# Designing an antibody Fv against a VOC domain-containing protein

The target is a VOC domain-containing protein, with this sequence: MIEALHHIQIAMPKGQEDIARDFYCGILGFVEVPKPDVLQGRGGVWFEAGQVRLHLGVEDPFVPAKKAHPGFQVASLDKVVRELRAHDLEVSGGDDLPDLKRVYIADPFGNRIELLELL

Its site centers on a helix rich in charged side chains, together with the following loop and a neighboring helix.

The binder is an antibody Fv that starts as: VH: EVQLVESGGGLVQPGGSLRLSCAASGFTDDVPFMNWVRQAPGKGLEWVGEILAKVLGNTTHYAESVKGRFTISRDDSKNSLYLQMNSLKTEDTAVYYCAREVRRRRLFSRNGDEGEPWGQGTTVTVSS VL: DIVMTQTPLSLSVTPGQPASISCKSSQSLELLNKLTFDNWVLQKPGQSPQRLIYEASNRDSGVPDRFSGSGSGTDFTLKISRVEAEDVGVYYCMQDLQYLTFGQGTKLEIK

This is the structural model for those sequences.
């Protein structure tokens, strides 16, 4: 049956790949990876960080999901929030869970992203 | 422009208590990381404690020299930071500053916070 | 705790001459490649502290360009290309990666 999460895809607006690179690579520390040749010309970008595989796919017209979002694990939420706020990014709180603490940010397109630290 | 004004300093005897206030203005809807820093006469700057941003639950941390005696709190409705100092010692004599985290303009920022990251200080003297 | 160690602790400089202050942190002050959590603060006689340099090398608003910061990781330097009389005071390096810790201070005086 299902054995693991291989990747997650979220949507992005047409033609805004450089903005995605500036945010996901420049702030969140992702590395861009090449897309397969068969997918060239569709737009979008692929990113990796540790075991995380994140795909941004073009959706036209684009509307960010209000509820659906990826949750990314970090080693120290306090330090990550300091750095995000040093970039003057808005960080909002979520209800903590017994085994983790978490916050939310938005990417430049309005996609919600959860960042969490296991306790 | 963000501005910080400390108040509540004064003369107090050893073993006494004092509450310092830091009035903040110019902040947006965010409730930032805030710090207390002190400087004893003729000495360098010493960190006293912090309160984390509200999104991190307003958690507090303290320098070992004040742990158990000092308490940091915040009133978001008044944009005010407080330092409750109990069981004061002569070595607590210092000018006390509040300090804010610094934000800067970046590609994705709306506004950077401008102005000095510290207030002008309030003096606490602990002496018989 | 991150310890900040400054050298020298005292500096006496002829006006117009350069000055240099070193700071070493006990841990790296970088979380990601793009930000360095080293700062330089000046306290002039009888005044509150004021920030000079943030992110190791960025001058704060209104700071003259004769001040420059450099360094990465654990090693940082503040340089004054030509010292002026108004530069007298105590210079602190400071980290803000994990709360705040300060170097011991470097007192700059004019000969």
């Amino acid at each position: 049956m299902i054995e693991a999460l291989h990747h997650i895809q979220i949507a992005m607006p047409k033609g805004q790949e450089d903005i995605a690179r500036d945010f996901y690579c420049g702030i969140l520390g992702f590395v861009e990876v090449p897309k397969p040749d068969v997918l060239q010309g569709r737009g979008g970008v692929w990113f990796e960080a540790g075991q995380v595989r994140l795909h941004l796919g073009v959706e036209d017209p684009f509307v960010p999901a209000k509820k659906a979002h990826p949750g990314f694990q970090v080693a120290s939420l306090d330090k990550v929030v300091r750095e995000l706020r040093a970039h003057d990014l808005e960080v909002s709180g979520g209800d903590d869970l017994p085994d983790l603490k978490r916050v939310y940010i938005a990417d430049p397109f309005g996609n919600r992203i959860e960042l969490l630290e296991l306790l | 422009e963000v501005q910080l004004v400390e108040s509540g300093g004064g003369l107090v005897q050893p073993g006494g208590s004092l509450r310092l206030s830091c009035a903040a203005s110019g902040f947006t809807d965010d409730v930032p990381f805030m710090n207390w820093v002190r400087q004893a006469p003729g000495k360098g700057l010493e960190w006293v404690g912090e309160i984390l941003a509200k999104v991190l639950g307003n958690t507090t941390h303290y320098a070992e020299s004040v742990k158990g005696r000092f308490t940091i709190s915040r009133d978001d409705s008044k944009n005010s930071l407080y330092l409750q100092m109990n069981s004061l010692k002569t070595e607590d004599t210092a000018v006390y500053y509040c300090a804010r985290e610094v934000r800067r303009r970046r590609l994705f920022s709306r506004n950077g916070d401008e102005g000095e990251p510290w207030g002008q200080g309030t003096t606490v003297t602990v002496s018989s | 705790d991150i310890v900040m160690t400054q050298t020298p602790l005292s500096l006496s400089v002829t006006p117009g001459q350069p000055a240099s202050i070193s700071c070493k942190s006990s841990q790296s002050l970088e979380l990601l490649n793009k930000l360095t959590f080293d700062n330089w603060v000046l306290q002039k006689p009888g005044q509150s502290p004021q920030r000079l340099i943030y992110e190791a090398s960025n001058r704060d608003s209104g700071v003259p360009d004769r001040f420059s910061g450099s360094g990465s990781g654990t090693d940082f330097t503040l340089k004054i290309s030509r010292v002026e009389a108004e530069d007298v005071g105590v210079y602190y390096c400071m980290q803000d990666l994990q709360y705040l810790t300060f170097g011991q201070g470097t007192k700059l005086e004019i000969k």

Numbering is sequential along each chain. Initially, the heavy chain lies against target Val81, Arg82, Arg85 and Asp88, while the light chain gathers around target Glu83. All structures and effects here come from computation, not experiment. Each round alters the parent sequence, the best design so far, and only improvements are carried forward.

1. Consider heavy-chain Glu50→Arg + light-chain Asp96→Ser. Does it raise, lower or preserve predicted binding? It lowers it sharply. Heavy-chain Glu50 forms a salt bridge with target Arg82, which light-chain Asp96 grazes. The variant cannot be placed reliably, but removing two acids and adding a positive charge near that arginine plausibly causes repulsion.

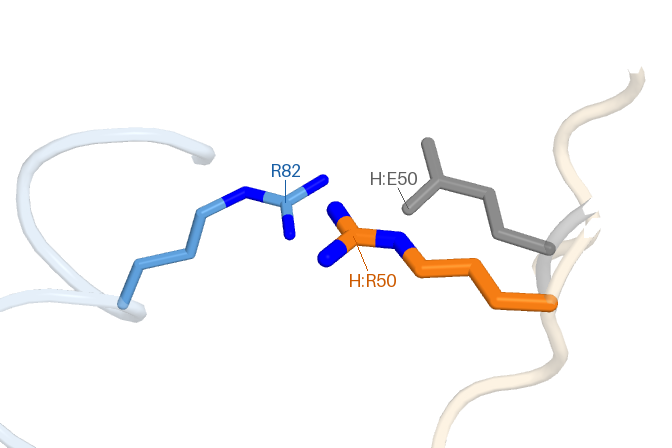
Heavy-chain Glu50→Arg is overlaid on the parent pose near target Arg82, with the old side chain gray, the new one orange and the target blue. Only one of the repeated predictions is pictured each time, with dashes for its possible hydrogen bonds; the description keeps to bonds found in a majority of the models.

2. Does heavy-chain Arg103→Glu + light-chain Leu32→Phe make a better binder? No, it is predicted to make a far worse one. Heavy-chain Arg103 pairs with target Asp88, and light-chain Leu32 rests against target Glu83. No dependable pose emerges afterward. The glutamate may repel target Asp88, or the ring may crowd the helix.

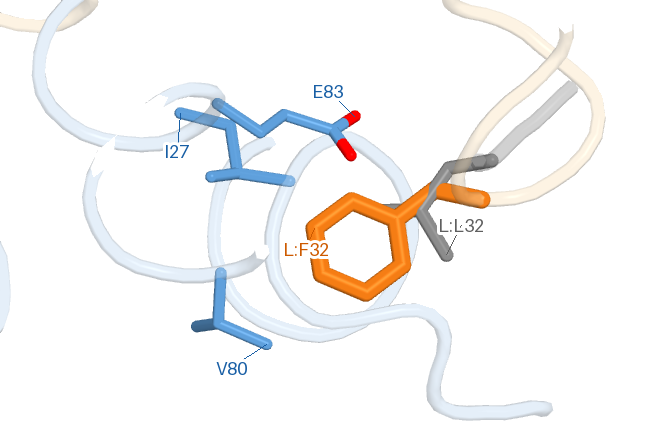
Light-chain Leu32→Phe is overlaid on the parent pose beside target Ile27, Val80 and Glu83.

3. Can you tell whether heavy-chain Val31→Gln + light-chain Gln98→Asp affects binding? It seems to: predicted binding improves, and both changes enter the parent sequence. The old valine only brushes target Arg85, and neither new residue holds a steady contact. Elsewhere, heavy-chain Phe108 leaves target Ile19 and Asp22. The contacts do not explain the gain.

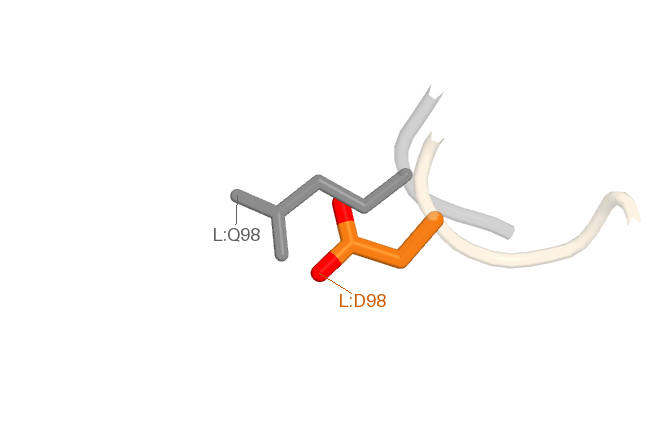
Light-chain Gln98→Asp is shown with no target residue near enough to draw.

4. Take heavy-chain Ala53→Glu + heavy-chain Arg103→Trp. Does modelled binding rise, fall or hold? It falls steeply. The alanine fits against target Arg85, and the arginine bridges to target Asp88. The variant's placement is uncertain, but tryptophan cannot supply that salt bridge, and glutamate may be too large for alanine's space despite its complementary charge.

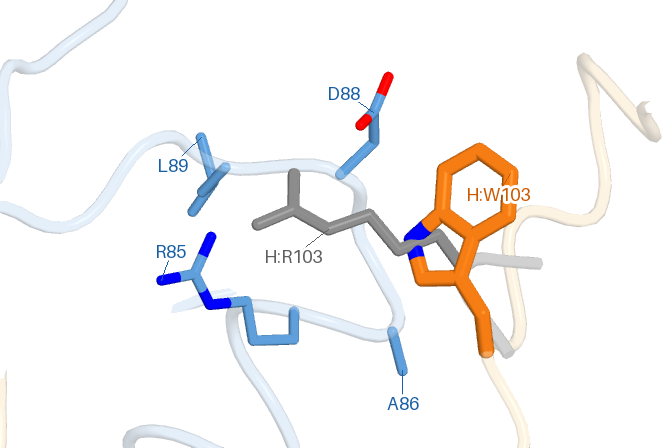
Heavy-chain Arg103→Trp appears with target Arg85, Ala86, Asp88 and Leu89.

5. Does heavy-chain Glu101→Gln improve the binder? No, predicted binding is much weaker. The glutamate forms a salt bridge with target Arg85, and the variant finds no convincing pose. Glutamine keeps nearly the same shape without the charge, so this single change suggests that the charge itself matters.

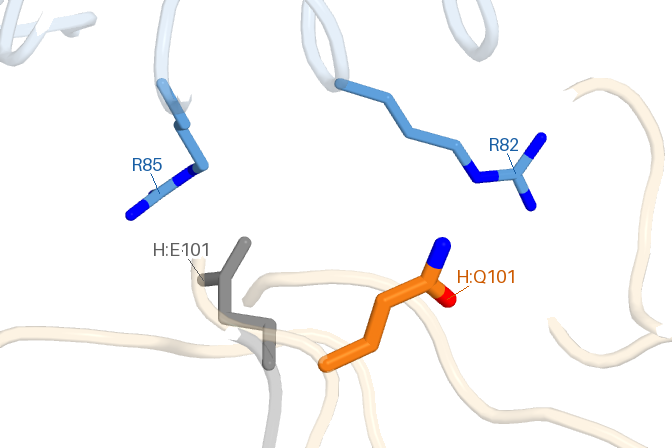
Heavy-chain Glu101→Gln appears with target Arg82 and Arg85.

6. Would you say heavy-chain Asp29→Ile + light-chain Phe37→Met affects binding? Apparently so: computed binding weakens greatly. In the parent sequence, the aspartate pairs with target Arg85, while the phenylalanine just reaches target Ala86. Losing the charge pair or the ring could be responsible, and there is no trustworthy pose to help decide.

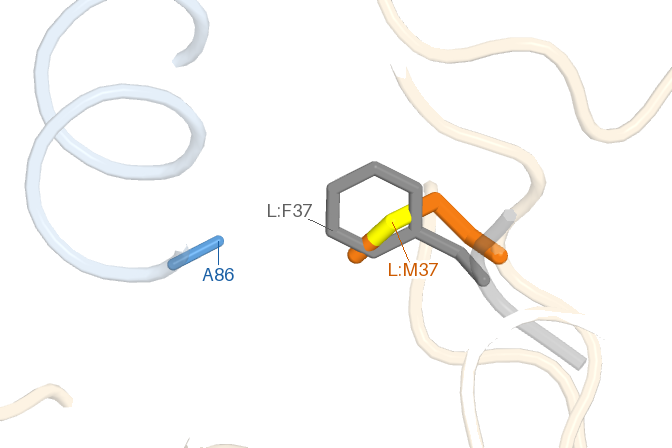
Light-chain Phe37→Met appears with target Ala86.

7. Consider heavy-chain Arg105→His + light-chain Asn33→Ser. Does it raise, lower or preserve predicted binding? It raises it greatly, and both changes join the parent sequence. The serine keeps asparagine's hydrogen bonds to target Glu83 and His87, adds a backbone hydrogen bond to that glutamate and touches target Ile27. Nearby, light-chain Leu32 gains contact with target Leu28. Heavy-chain position 105 only skims target Asp88, before and after. The smaller serine may let its loop settle closer, although neither change is tested alone.

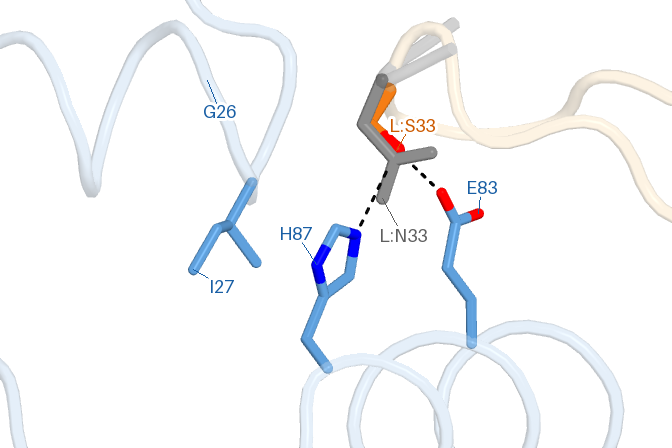
Light-chain Asn33→Ser appears with target Gly26, Ile27, Glu83 and His87.

8. Does heavy-chain Arg104→Tyr make a better binder? Yes, it is predicted to, and the parent sequence takes it up. This position keeps its backbone hydrogen bond with target Ala86 but loses one with target Asp88. Its neighbors gain: heavy-chain Val102 and His105 form backbone hydrogen bonds to target Arg82 and Ala86 respectively, and heavy-chain Arg106 pairs with target Asp88. The benefit probably comes from reseating the loop, even though heavy-chain Glu50 loses its salt bridge.

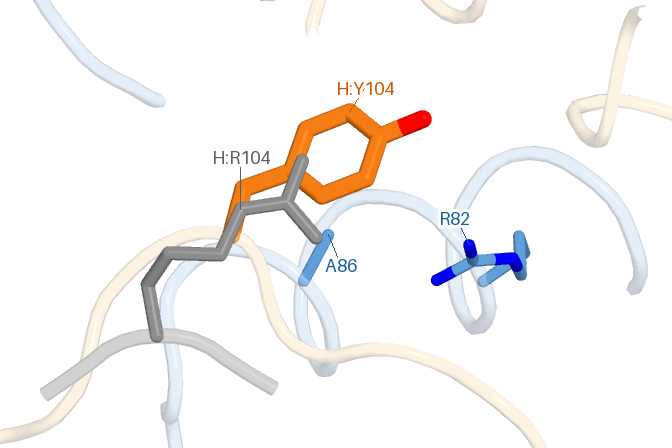
Heavy-chain Arg104→Tyr appears near target Arg82 and Ala86, with the old binder overlaid on the new pose.

9. Can you tell whether heavy-chain Glu101→Pro + heavy-chain His105→Arg affects binding? It seems to: modelled binding weakens severely. The glutamate by now bridges both target Arg82 and Arg85, whereas proline makes no lasting contact. The restored arginine keeps the backbone bond to target Ala86 but lacks histidine's packing against target His87. Round 5 makes the missing acid a likely cause, though both changes may contribute.

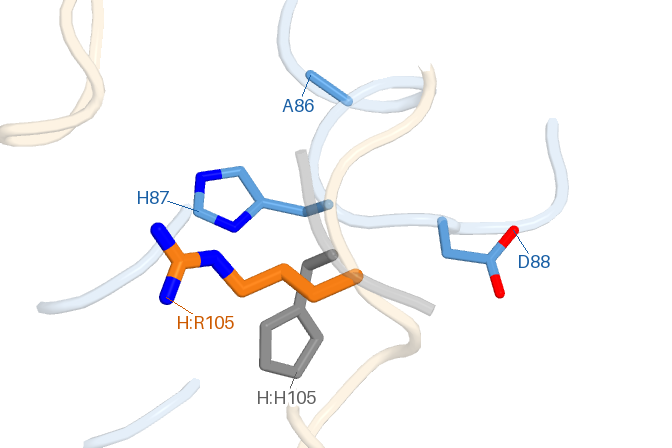
Heavy-chain His105→Arg appears with target Ala86, His87 and Asp88.

10. Take heavy-chain Arg106→Ser + light-chain Phe37→Leu. Does predicted binding rise, fall or hold? It falls a long way. Serine touches target His87 but gives up the salt bridge to target Asp88. The phenylalanine now covers target Arg82, Glu83 and Ala86, and leucine holds none of them steadily. Either loss could account for the drop.

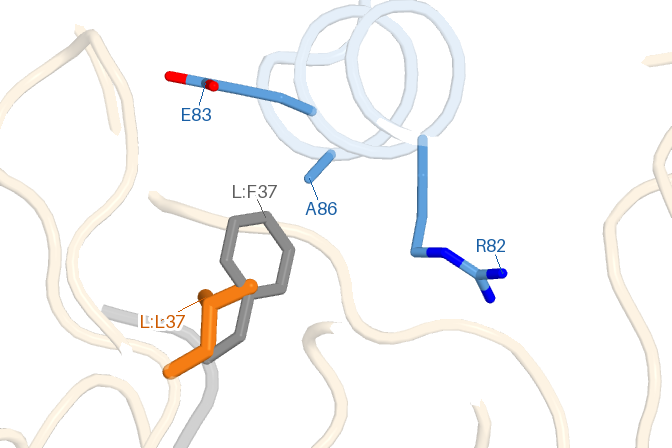
Light-chain Phe37→Leu appears with target Arg82, Glu83 and Ala86.

11. Does heavy-chain Leu52→Gln improve the binder? No, predicted binding is about the same, so the parent sequence keeps leucine. Both side chains lie against target Asp78, and glutamine adds a hydrogen bond to it. That bond may merely repay the cost of taking polar groups out of water.

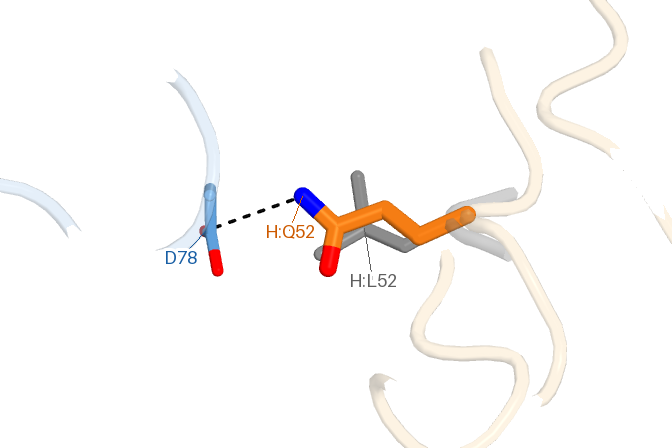
Heavy-chain Leu52→Gln appears with target Asp78.

12. Would you say heavy-chain Asp29→Phe + light-chain Phe37→Val affects binding? Apparently so: computed binding is far weaker. Heavy-chain position 29 now has no stable contact with either side chain, while valine loses the light-chain ring's hold on target Arg82, Glu83 and Ala86. The pose shifts, and heavy-chain Phe33 and Ala53 come away from target Arg85. The lost ring is the likelier cause, though it is not isolated.

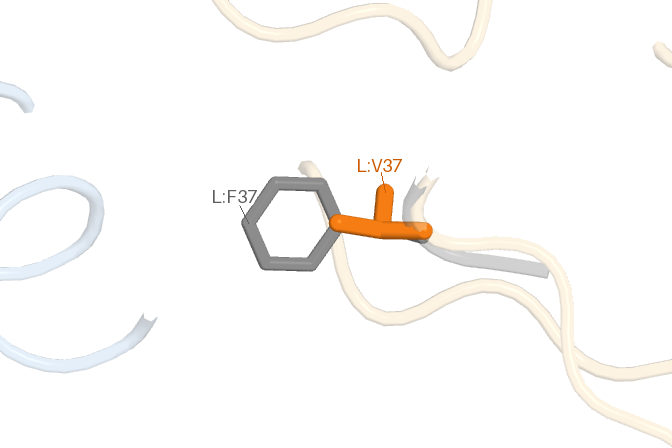
Light-chain Phe37→Val is shown with the old binder overlaid on the new pose and no target residue near enough to draw.

13. Consider heavy-chain Phe33→Arg + heavy-chain Arg103→Tyr. Does it raise, lower or preserve predicted binding? It lowers it drastically. The phenylalanine spans target Val81, Arg82 and Arg85, so its replacement would bring positive charge between two arginines. Tyrosine also forfeits the charge pairing with target Asp88. Both explanations are inferences, since the variant has no reliable pose.

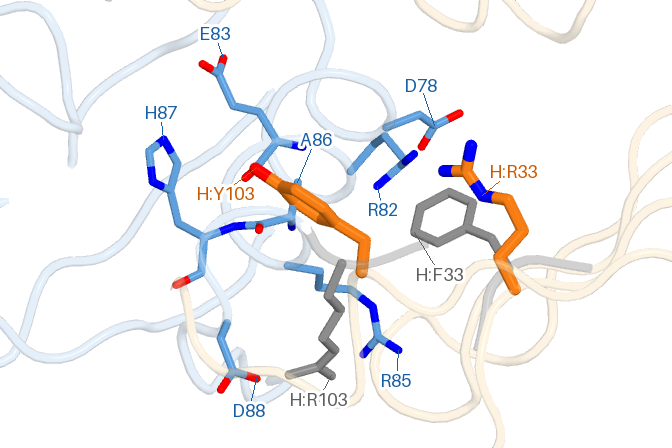
Heavy-chain Phe33→Arg + heavy-chain Arg103→Tyr is overlaid on the parent pose near target residues including Arg82, Arg85 and Asp88.

14. Does heavy-chain Leu56→Glu + light-chain Asp98→Glu make a better binder? No, a much worse one is predicted. The leucine sits against target Leu77, Asp78 and Val81. Glutamate there keeps only the packing on the valine and puts negative charge beside the aspartate. Light-chain position 98 touches target Lys79 either way, so repulsion and lost hydrophobic contact on the heavy chain are the more plausible cause.

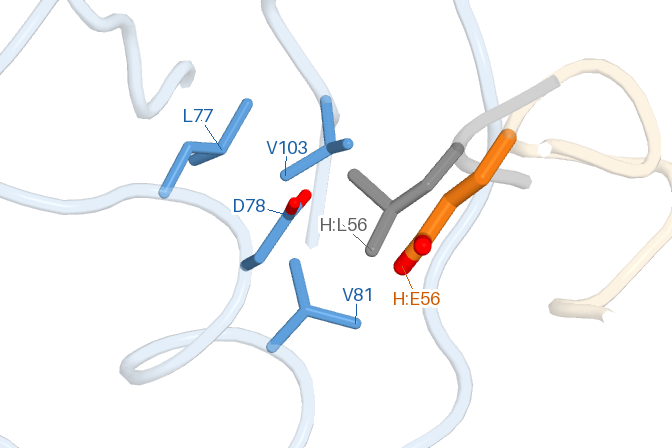
Heavy-chain Leu56→Glu appears with target Leu77, Asp78, Val81 and Val103.

15. Can you tell whether heavy-chain Leu52→Gln + heavy-chain His105→Leu affects binding? It seems to: predicted binding weakens. Glutamine again hydrogen-bonds to target Asp78, while the new leucine loses histidine's backbone bond to target Ala86 and its contact with target His87. Because the glutamine alone is neutral in round 11, replacing the histidine is probably responsible.

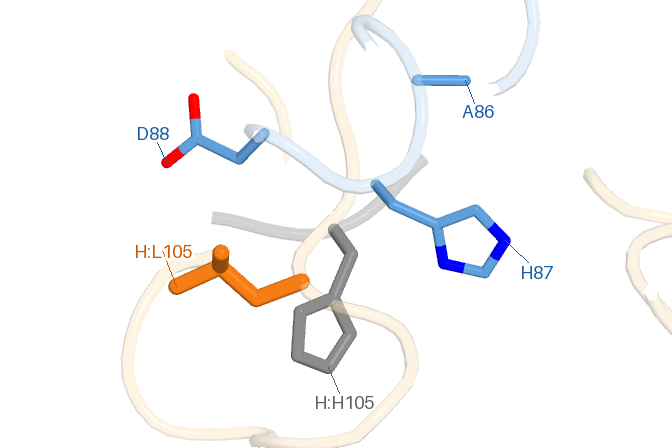
Heavy-chain His105→Leu appears with target Ala86, His87 and Asp88.

The best design is the parent sequence reached in round 8: VH: EVQLVESGGGLVQPGGSLRLSCAASGFTDDQPFMNWVRQAPGKGLEWVGEILAKVLGNTTHYAESVKGRFTISRDDSKNSLYLQMNSLKTEDTAVYYCAREVRYHRLFSRNGDEGEPWGQGTTVTVSS VL: DIVMTQTPLSLSVTPGQPASISCKSSQSLELLSKLTFDNWVLQKPGQSPQRLIYEASNRDSGVPDRFSGSGSGTDFTLKISRVEAEDVGVYYCMQDLDYLTFGQGTKLEIK

It carries heavy-chain Val31→Gln + Arg104→Tyr + Arg105→His and light-chain Asn33→Ser + Gln98→Asp. Its interface is modelled with confidence, and its predicted binding is far better than the starting design's.

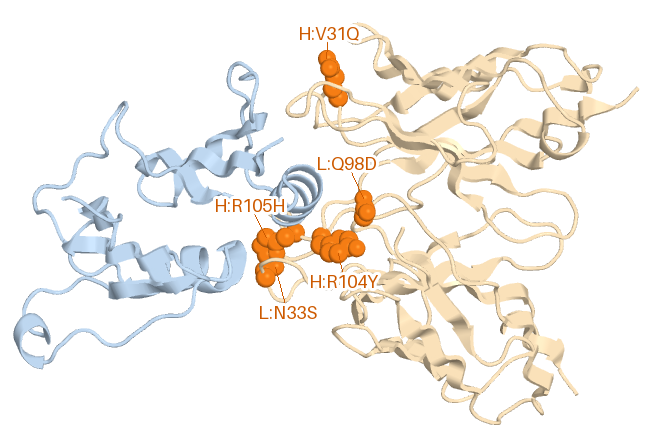
The final complex shows the target in pale blue and the binder in pale orange, with side chains that differ from the start as orange spheres.

What does this target want from a binder? The predictions favor complementary charge: acids at heavy-chain 101, facing target Arg82 and Arg85, and light-chain 96, facing target Arg82, with arginines at heavy-chain 103 and 106 facing target Asp88. They also favor aromatic rings against the helix at heavy-chain 33 and light-chain 37, and a hydrophobic side chain at heavy-chain 56 beside target Leu77 and Val81. Tyrosine and histidine at heavy-chain 104 and 105 appear to suit backbone bonding to target Ala86, while a small polar residue at light-chain 33 suits target Glu83 and His87.

Many of these preferences rest on paired changes, so they remain tentative. The predictions argue against neutralizing heavy-chain Glu101, replacing either phenylalanine with a nonaromatic side chain, or adding like charges beside target Asp78, Arg82 or Asp88.